Biochemist: Our target is an Escherichia coli protein containing a FimD/PapC N-terminal domain.

Target sequence: PFLLENGTSVADLSRFERGNHQPAGVYRVDLWRNDEFIGSQDIVFESTTENTGDKSGGLMPCFNQVLLERIGLNSSAFPELAQQQNNKCINLLKAVPDATINFDFAAMRLNITIPQIALLSSAH

Starting minibinder, 68 residues: SEQARLVAAGREIFEVHRDDFRRSVHGLIYQAVRRELERRHGIRDPRKTRTLFAFVHYLLEQDEAAAQ

Backbone model:
Amino acid sequence: PFLLENGTSVADLSRFERGNHQPAGVYRVDLWRNDEFIGSQDIVFESTTENTGDKSGGLMPCFNQVLLERIGLNSSAFPELAQQQNNKCINLLKAVPDATINFDFAAMRLNITIPQIALLSSAH
Amino acid sequence: SEQARLVAAGREIFEVHRDDFRRSVHGLIYQAVRRELERRHGIRDPRKTRTLFAFVHYLLEQDEAAAQ
């Protein structure tokens, strides 16, 4: 497993070249909701085998109630979110099927689209 | 070779930034790796940047394990 010594481990970089196995952990990203920049934020990402596209690094954000409130989600409109309150990560797409999540790892940009009906009126 | 150069660059970045990276979130480490690759090595290719970030992260994990 330790084949990362100087230069002689050229073949070992191949395990890092896939781009879809970036390490899980906390990433500082630019958060966008419906094409509106919300701010830079530290977000927990977990590894996923699901189809998240080539740019995601194989990572999916781990939603919690604080993040859902920050993006303006009207959580009371989605009873399935209450069922997930004990989960480590809330599955946004299961609770709000019309939502989308697009993470651009190289740009450190997380794009979330929320249908207007799912937003709090004050979030816009 | 180019691979040997990339490995050396990754180790250099790790050695220079080891203590700062241990206290940083992954996104800041990625930005530092990208900046160092561009500035010091002229590398802007996102695939190489992602590869070297994963490599540097692996080195940090090995370093942390050895300190246990």

Where does the binder sit?

Structural biologist: On a largely hydrophobic surface formed by target L13, F16, P23, Y27 and F105, beside the strand carrying V26. All structures and binding outcomes here are computed predictions, not experimental findings.

Biochemist: Round one is A54L/Y58L, where both original residues rest on target F16. Is complex formation favoured or disfavoured?

Structural biologist: Disfavoured in the prediction, so the starting design remains the incumbent. The variant has no reliable pose, leaving its contacts unknown, and either mutation could be responsible.

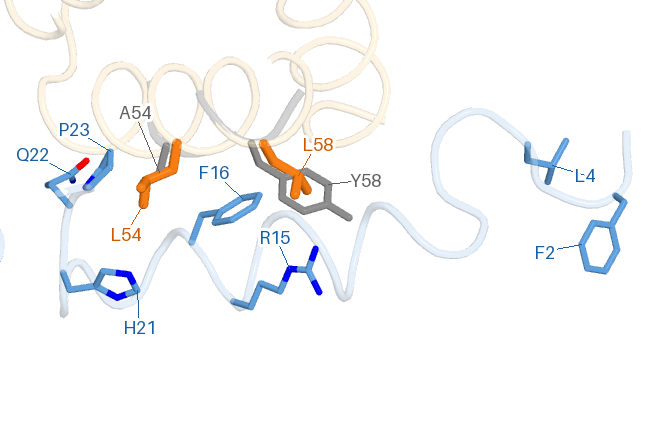
A54L/Y58L near target F16 and P23, with old side chains gray, new ones orange and target residues blue. Here and below, any dashes link polar atoms that lie close in one sampled model; the text goes by what most predictions agree on, which may be fewer bonds.

Biochemist: Y30I/A54S/F55Q changes residues touching target F105, A106, M108, L13 and F16. Does it bind more poorly than the incumbent?

Structural biologist: Yes, predicted binding is far poorer, with no dependable pose. Polar side chains may suit the greasy target L13/F16 patch badly.

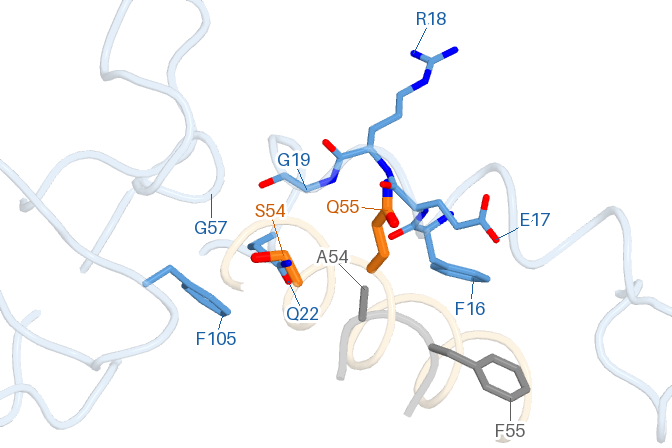
A54S/F55Q laid onto the incumbent's pose, near target F16 and E17.

Biochemist: Binder L28, A54 and H57 meet target R28, F16 and P23, respectively. Is binding diminished in L28I/A54F/H57Q?

Structural biologist: Yes, computed binding is diminished, and the placement is uncertain. Phenylalanine may be too bulky at binder position 54, though that change isn't isolated.

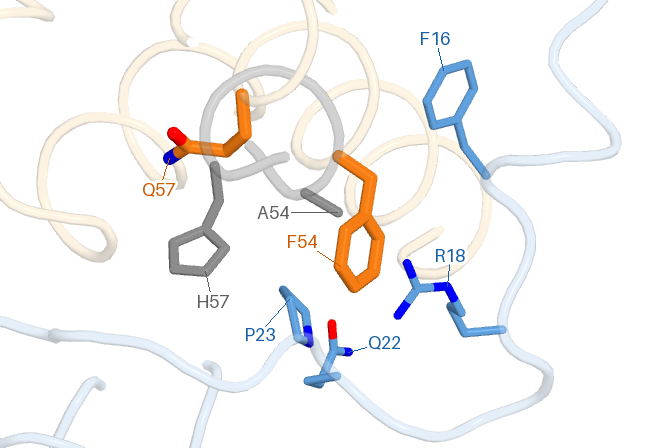
A54F/H57Q near target F16, Q22 and P23.

Biochemist: Binder F55 lies against target L13 and F16, while binder L6 and L59 graze target L13 and L4. Would dropping L6Y/F55R/L59I mean missing a better binder?

Structural biologist: No, expected binding declines sharply. No clear pose emerges, but a charge on that hydrophobic patch is a plausible cost.

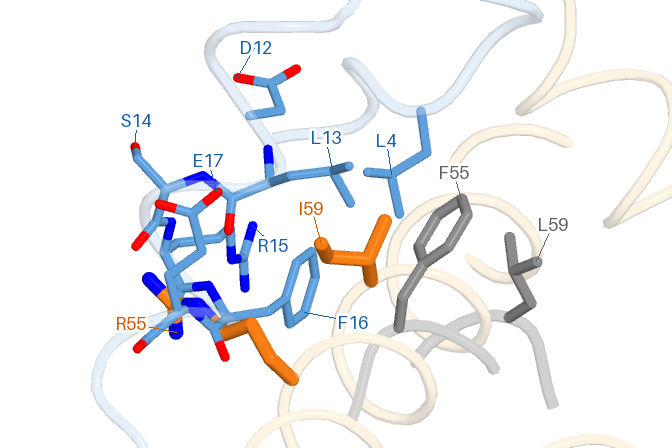
F55R/L59I laid onto the incumbent's pose, near target L4, L13 and F16.

Biochemist: Binder Y30 and R50 share target F105, and the tyrosine also reaches target A106 and M108. Does Y30D/R50Y favour or disfavour the complex?

Structural biologist: It strongly disfavours the modelled complex, leaving the contacts unresolved. Aspartate would probably cover this nonpolar surface poorly compared with a ring.

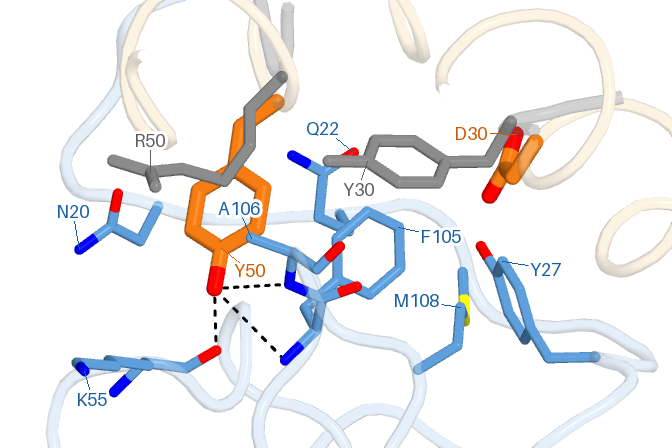
Y30D/R50Y near target F105, A106 and M108.

Biochemist: Binder R11 has no stable partner, whereas F55 covers target L13 and F16. Is R11K/F55V a poorer binder?

Structural biologist: Yes, far poorer by prediction, without a settled pose. I suspect valine is too short to replace the ring, although the lysine could contribute.

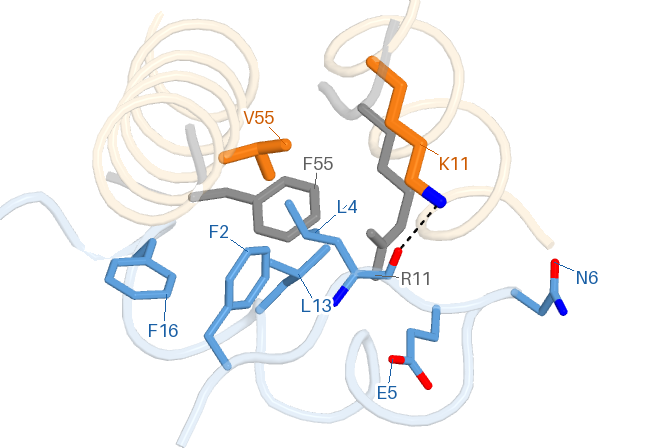
R11K/F55V near target L4, L13 and F16.

Biochemist: Next is R11F/H26T/Y58R. Binder H26 touches target P23 and Y27 and shares a backbone hydrogen bond with target V26; binder Y58 touches target F16. Is binding diminished?

Structural biologist: Yes, greatly, in the model. The new contacts are uncertain, but losing ring packing at two separate spots could explain it.

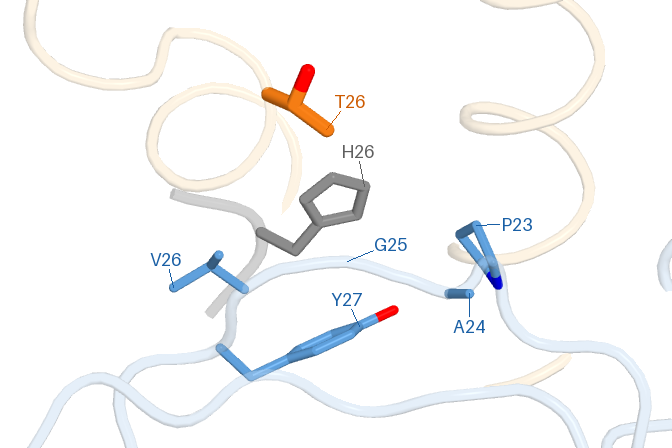
H26T laid onto the incumbent's pose, near target P23, V26 and Y27.

Biochemist: Binder F53 nestles among target P23, Y27 and F105. Would skipping F53L mean missing a better binder?

Structural biologist: No, this mutation alone sharply lowers predicted binding and leaves no trustworthy pose. Leucine is still hydrophobic, so the site probably needs a broad aromatic face.

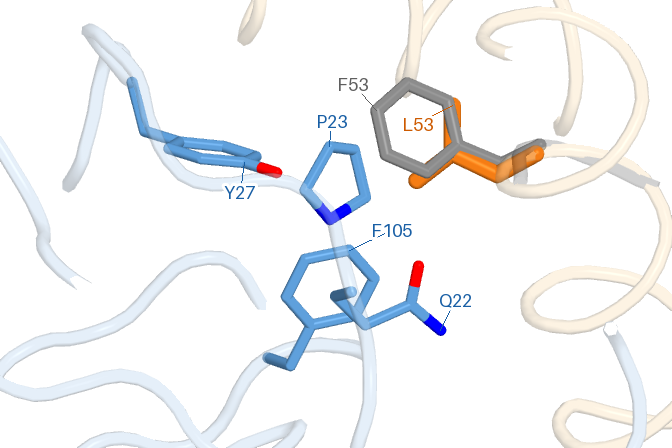
F53L laid onto the incumbent's pose, near target P23, Y27 and F105.

Biochemist: L28N/Q31M/F53V replaces that same ring, plus the leucine on target R28 and a glutamine brushing target M108. Is complex formation favoured or disfavoured?

Structural biologist: Disfavoured, as computed, with an uncertain pose. That fits a need for the ring, though nothing here explains why the loss is milder than with F53L.

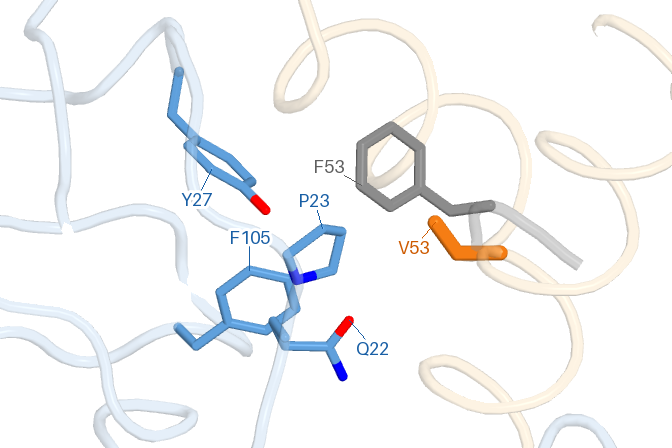
F53V near target P23, Y27 and F105.

Biochemist: Binder V7 leans on target L13, and binder L59 just reaches target L4. Does V7S/L59F bind more poorly?

Structural biologist: Yes, it is predicted to, so the starting design stays. Without a reliable pose, I can only suggest that serine gives up useful hydrophobic contact.

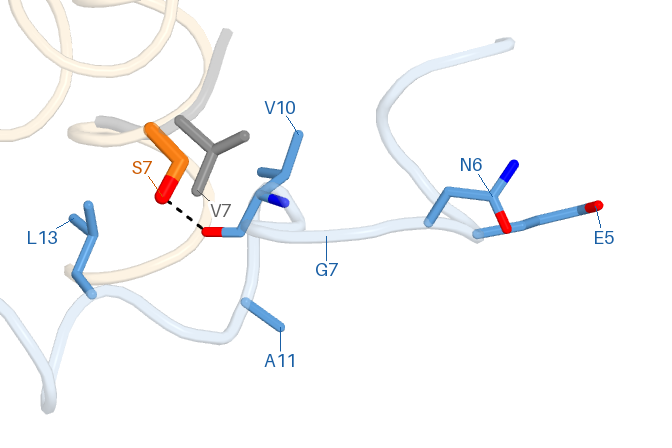
V7S near target V10, A11 and L13.

Biochemist: In H17F/Q31N/F53W, the original histidine has no lasting contact, the glutamine skims target M108, and the phenylalanine meets target P23, Y27 and F105. Is binding diminished?

Structural biologist: No, predicted binding is enhanced, and this becomes the incumbent. Binder W53 keeps those partners and adds a hydrogen bond to target Y27, while binder F17 and N31 gain no contacts. The indole, a larger ring with a hydrogen-bond donor, plausibly helps, but the three mutations aren't separated. Elsewhere, binder Q3 gains target D12, binder V25 and H26 lose target V26, and the histidine also leaves target Y27.

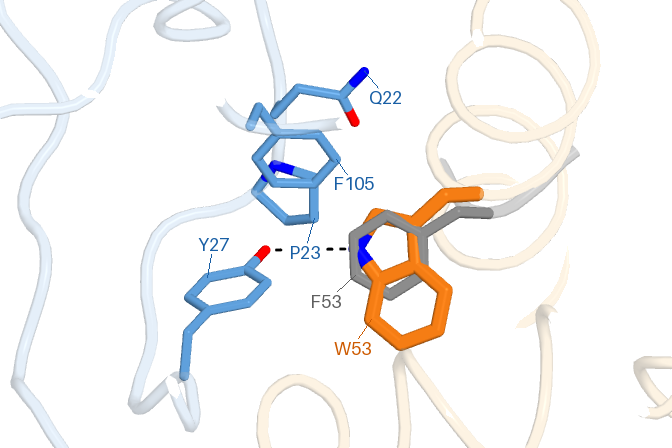
F53W near target P23, Y27 and F105.

Biochemist: In this incumbent, binder L28 bonds backbone to backbone with target V26 and touches target V26, Y27, R28 and D42. Binder R50 meets target G19, Q22 and F105, and binder L52 meets target L13. Would dropping L28A/R50P/L52F lose a better binder?

Structural biologist: No, modelled binding falls steeply, with no clear placement. Proline may disturb the binder's third helix, and alanine offers less surface for packing.

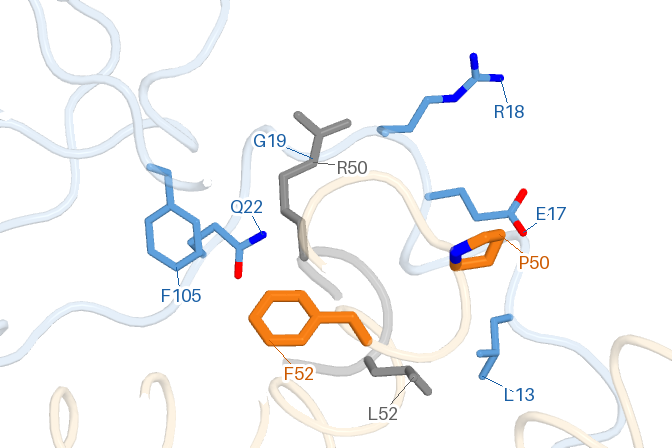
R50P/L52F laid onto the incumbent's pose, near target L13, Q22 and F105.

Biochemist: Neither V25, in a binder loop, nor T49, in its third helix, contacts the target consistently. Does V25A/T49I favour or disfavour the complex?

Structural biologist: It strongly favours the predicted complex and is carried forward. Neither new residue makes steady contact. Binder L6 and R11 gain packing against target L13 and T8, and binder Q3 trades hydrogen bonds with target L13 and E17 for one to the backbone of target A11. These shifts don't readily explain so large a gain; the effect may be indirect.

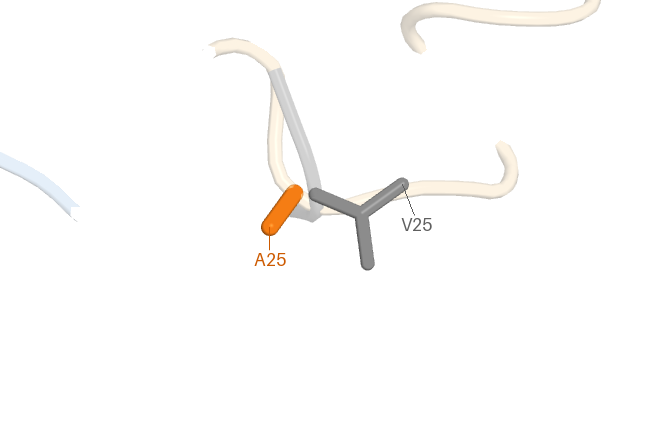
V25A, with no target residue close enough to draw.

Biochemist: Binder F55 still covers target L13 and F16, while binder L59 now lacks a regular partner. Does F55Y/L59K bind more poorly?

Structural biologist: Yes, computed binding is weaker. The tyrosine keeps both partners and the lysine finds none. Binder Y30 loses target Y27, and binder Q3 switches from target A11 back to E17. The hydroxyl may be unwelcome on this patch, or the lysine may unsettle the binder.

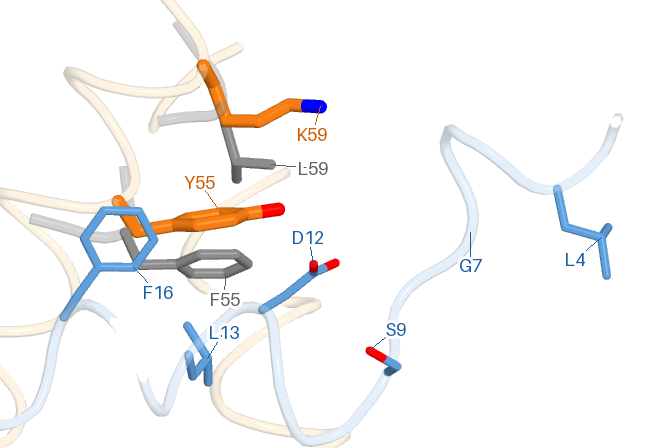
F55Y/L59K near target L4, L13 and F16.

Biochemist: Binder I29 is a loop residue without a persistent target contact. Is binding diminished in I29S?

Structural biologist: No, it is enhanced in the model, giving a new incumbent. Serine only brushes target V26, but the pose shifts: binder Y30 gains a backbone hydrogen bond with that valine, and binder H26 reaches target V44. Binder L28 gives up packing against target V26 and R28, and binder R11 leaves target T8. A smaller residue may let the loop align better with the target strand.

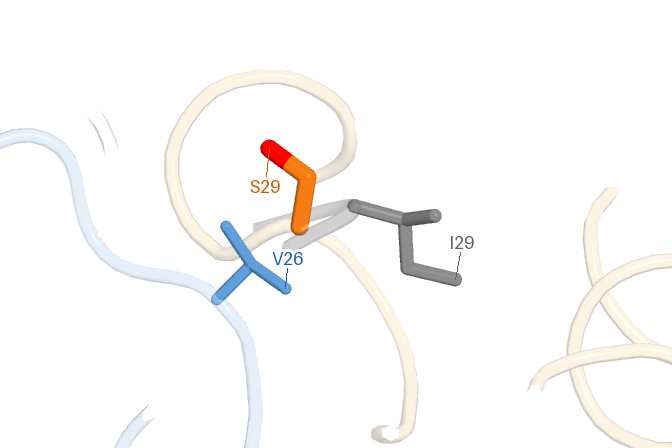
I29S near target V26, with the old binder laid onto the new pose.

Biochemist: S29M/A54L replaces that serine beside target V26 and the alanine on target F16. Would leaving it out mean missing a better binder?

Structural biologist: No, expected binding is far weaker. The new leucine adds target Q22 and P23, and binder L28 gains packing, but methionine has no steady partner. Binder Y30 loses its backbone bond, and binder H26 and R50 lose target V44 and F105. Bulk at either position may push the binder out of register.

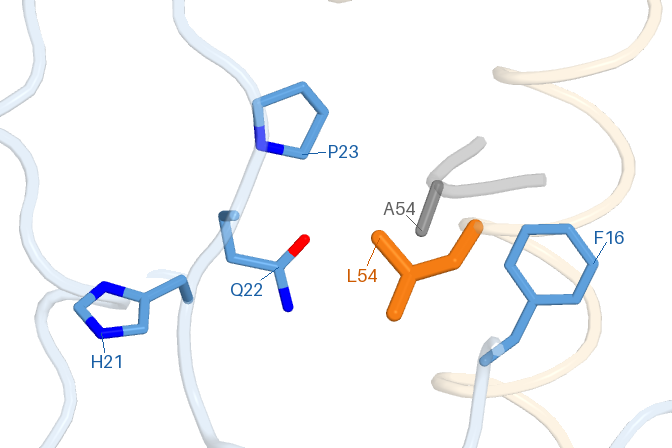
A54L near target F16, Q22 and P23.

Biochemist: Binder A54 touches target F16, and binder F55 now spans target A11, L13 and F16. Is complex formation favoured or disfavoured by A54N/F55Q?

Structural biologist: Strongly disfavoured, by prediction. Asparagine adds a hydrogen bond to the backbone of target F16, glutamine keeps target L13 and F16 but loses A11, and binder L52 gains target L13. Stripping water from two amides probably costs more than the new bond repays.

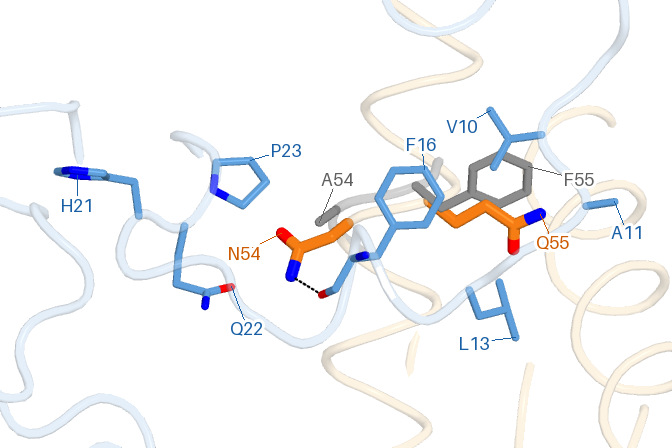
A54N/F55Q near target A11, L13 and F16.

Biochemist: Which design is best overall?

Structural biologist: The one carrying H17F/V25A/I29S/Q31N/T49I/F53W. It is predicted to bind far better than the start, with a confidently modelled interface.

Final sequence: SEQARLVAAGREIFEVFRDDFRRSAHGLSYNAVRRELERRHGIRDPRKIRTLWAFVHYLLEQDEAAAQ

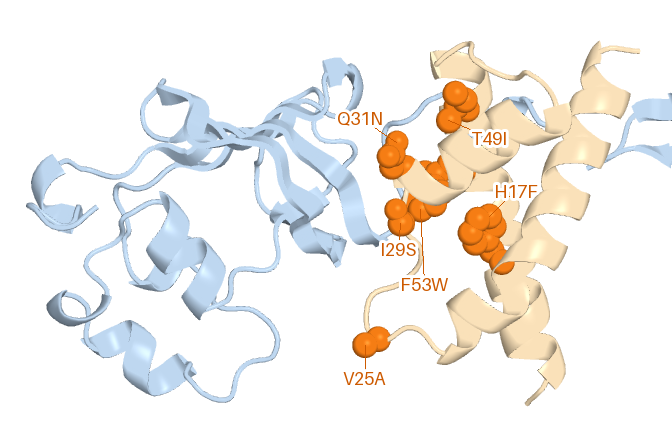
The final complex, target pale blue and binder pale orange, with side chains that differ from the start as orange spheres.

Biochemist: So what does this target want from a binder?

Structural biologist: The predictions favour a large aromatic at binder position 53 against target P23 and Y27, with tryptophan also offering a hydrogen bond. Around target L13 and F16, they favour phenylalanine at binder position 55 and a small alanine at 54, supported by binder L6, V7, T51 and Y58. Binder Y30 covers target Y27, F105 and M108, and the backbones of binder L28 and Y30 pair with target V26, apparently helped by a small serine between them. Binder A25 and I49 are favoured as a pair despite lacking steady contacts.

The predictions argue against smaller aliphatic residues at binder position 53, bulk or polarity at 54, short or polar replacements at 55, and losing the ring at 30. Only F53L and I29S appear as single mutations, so the other preferences are inferred from combinations.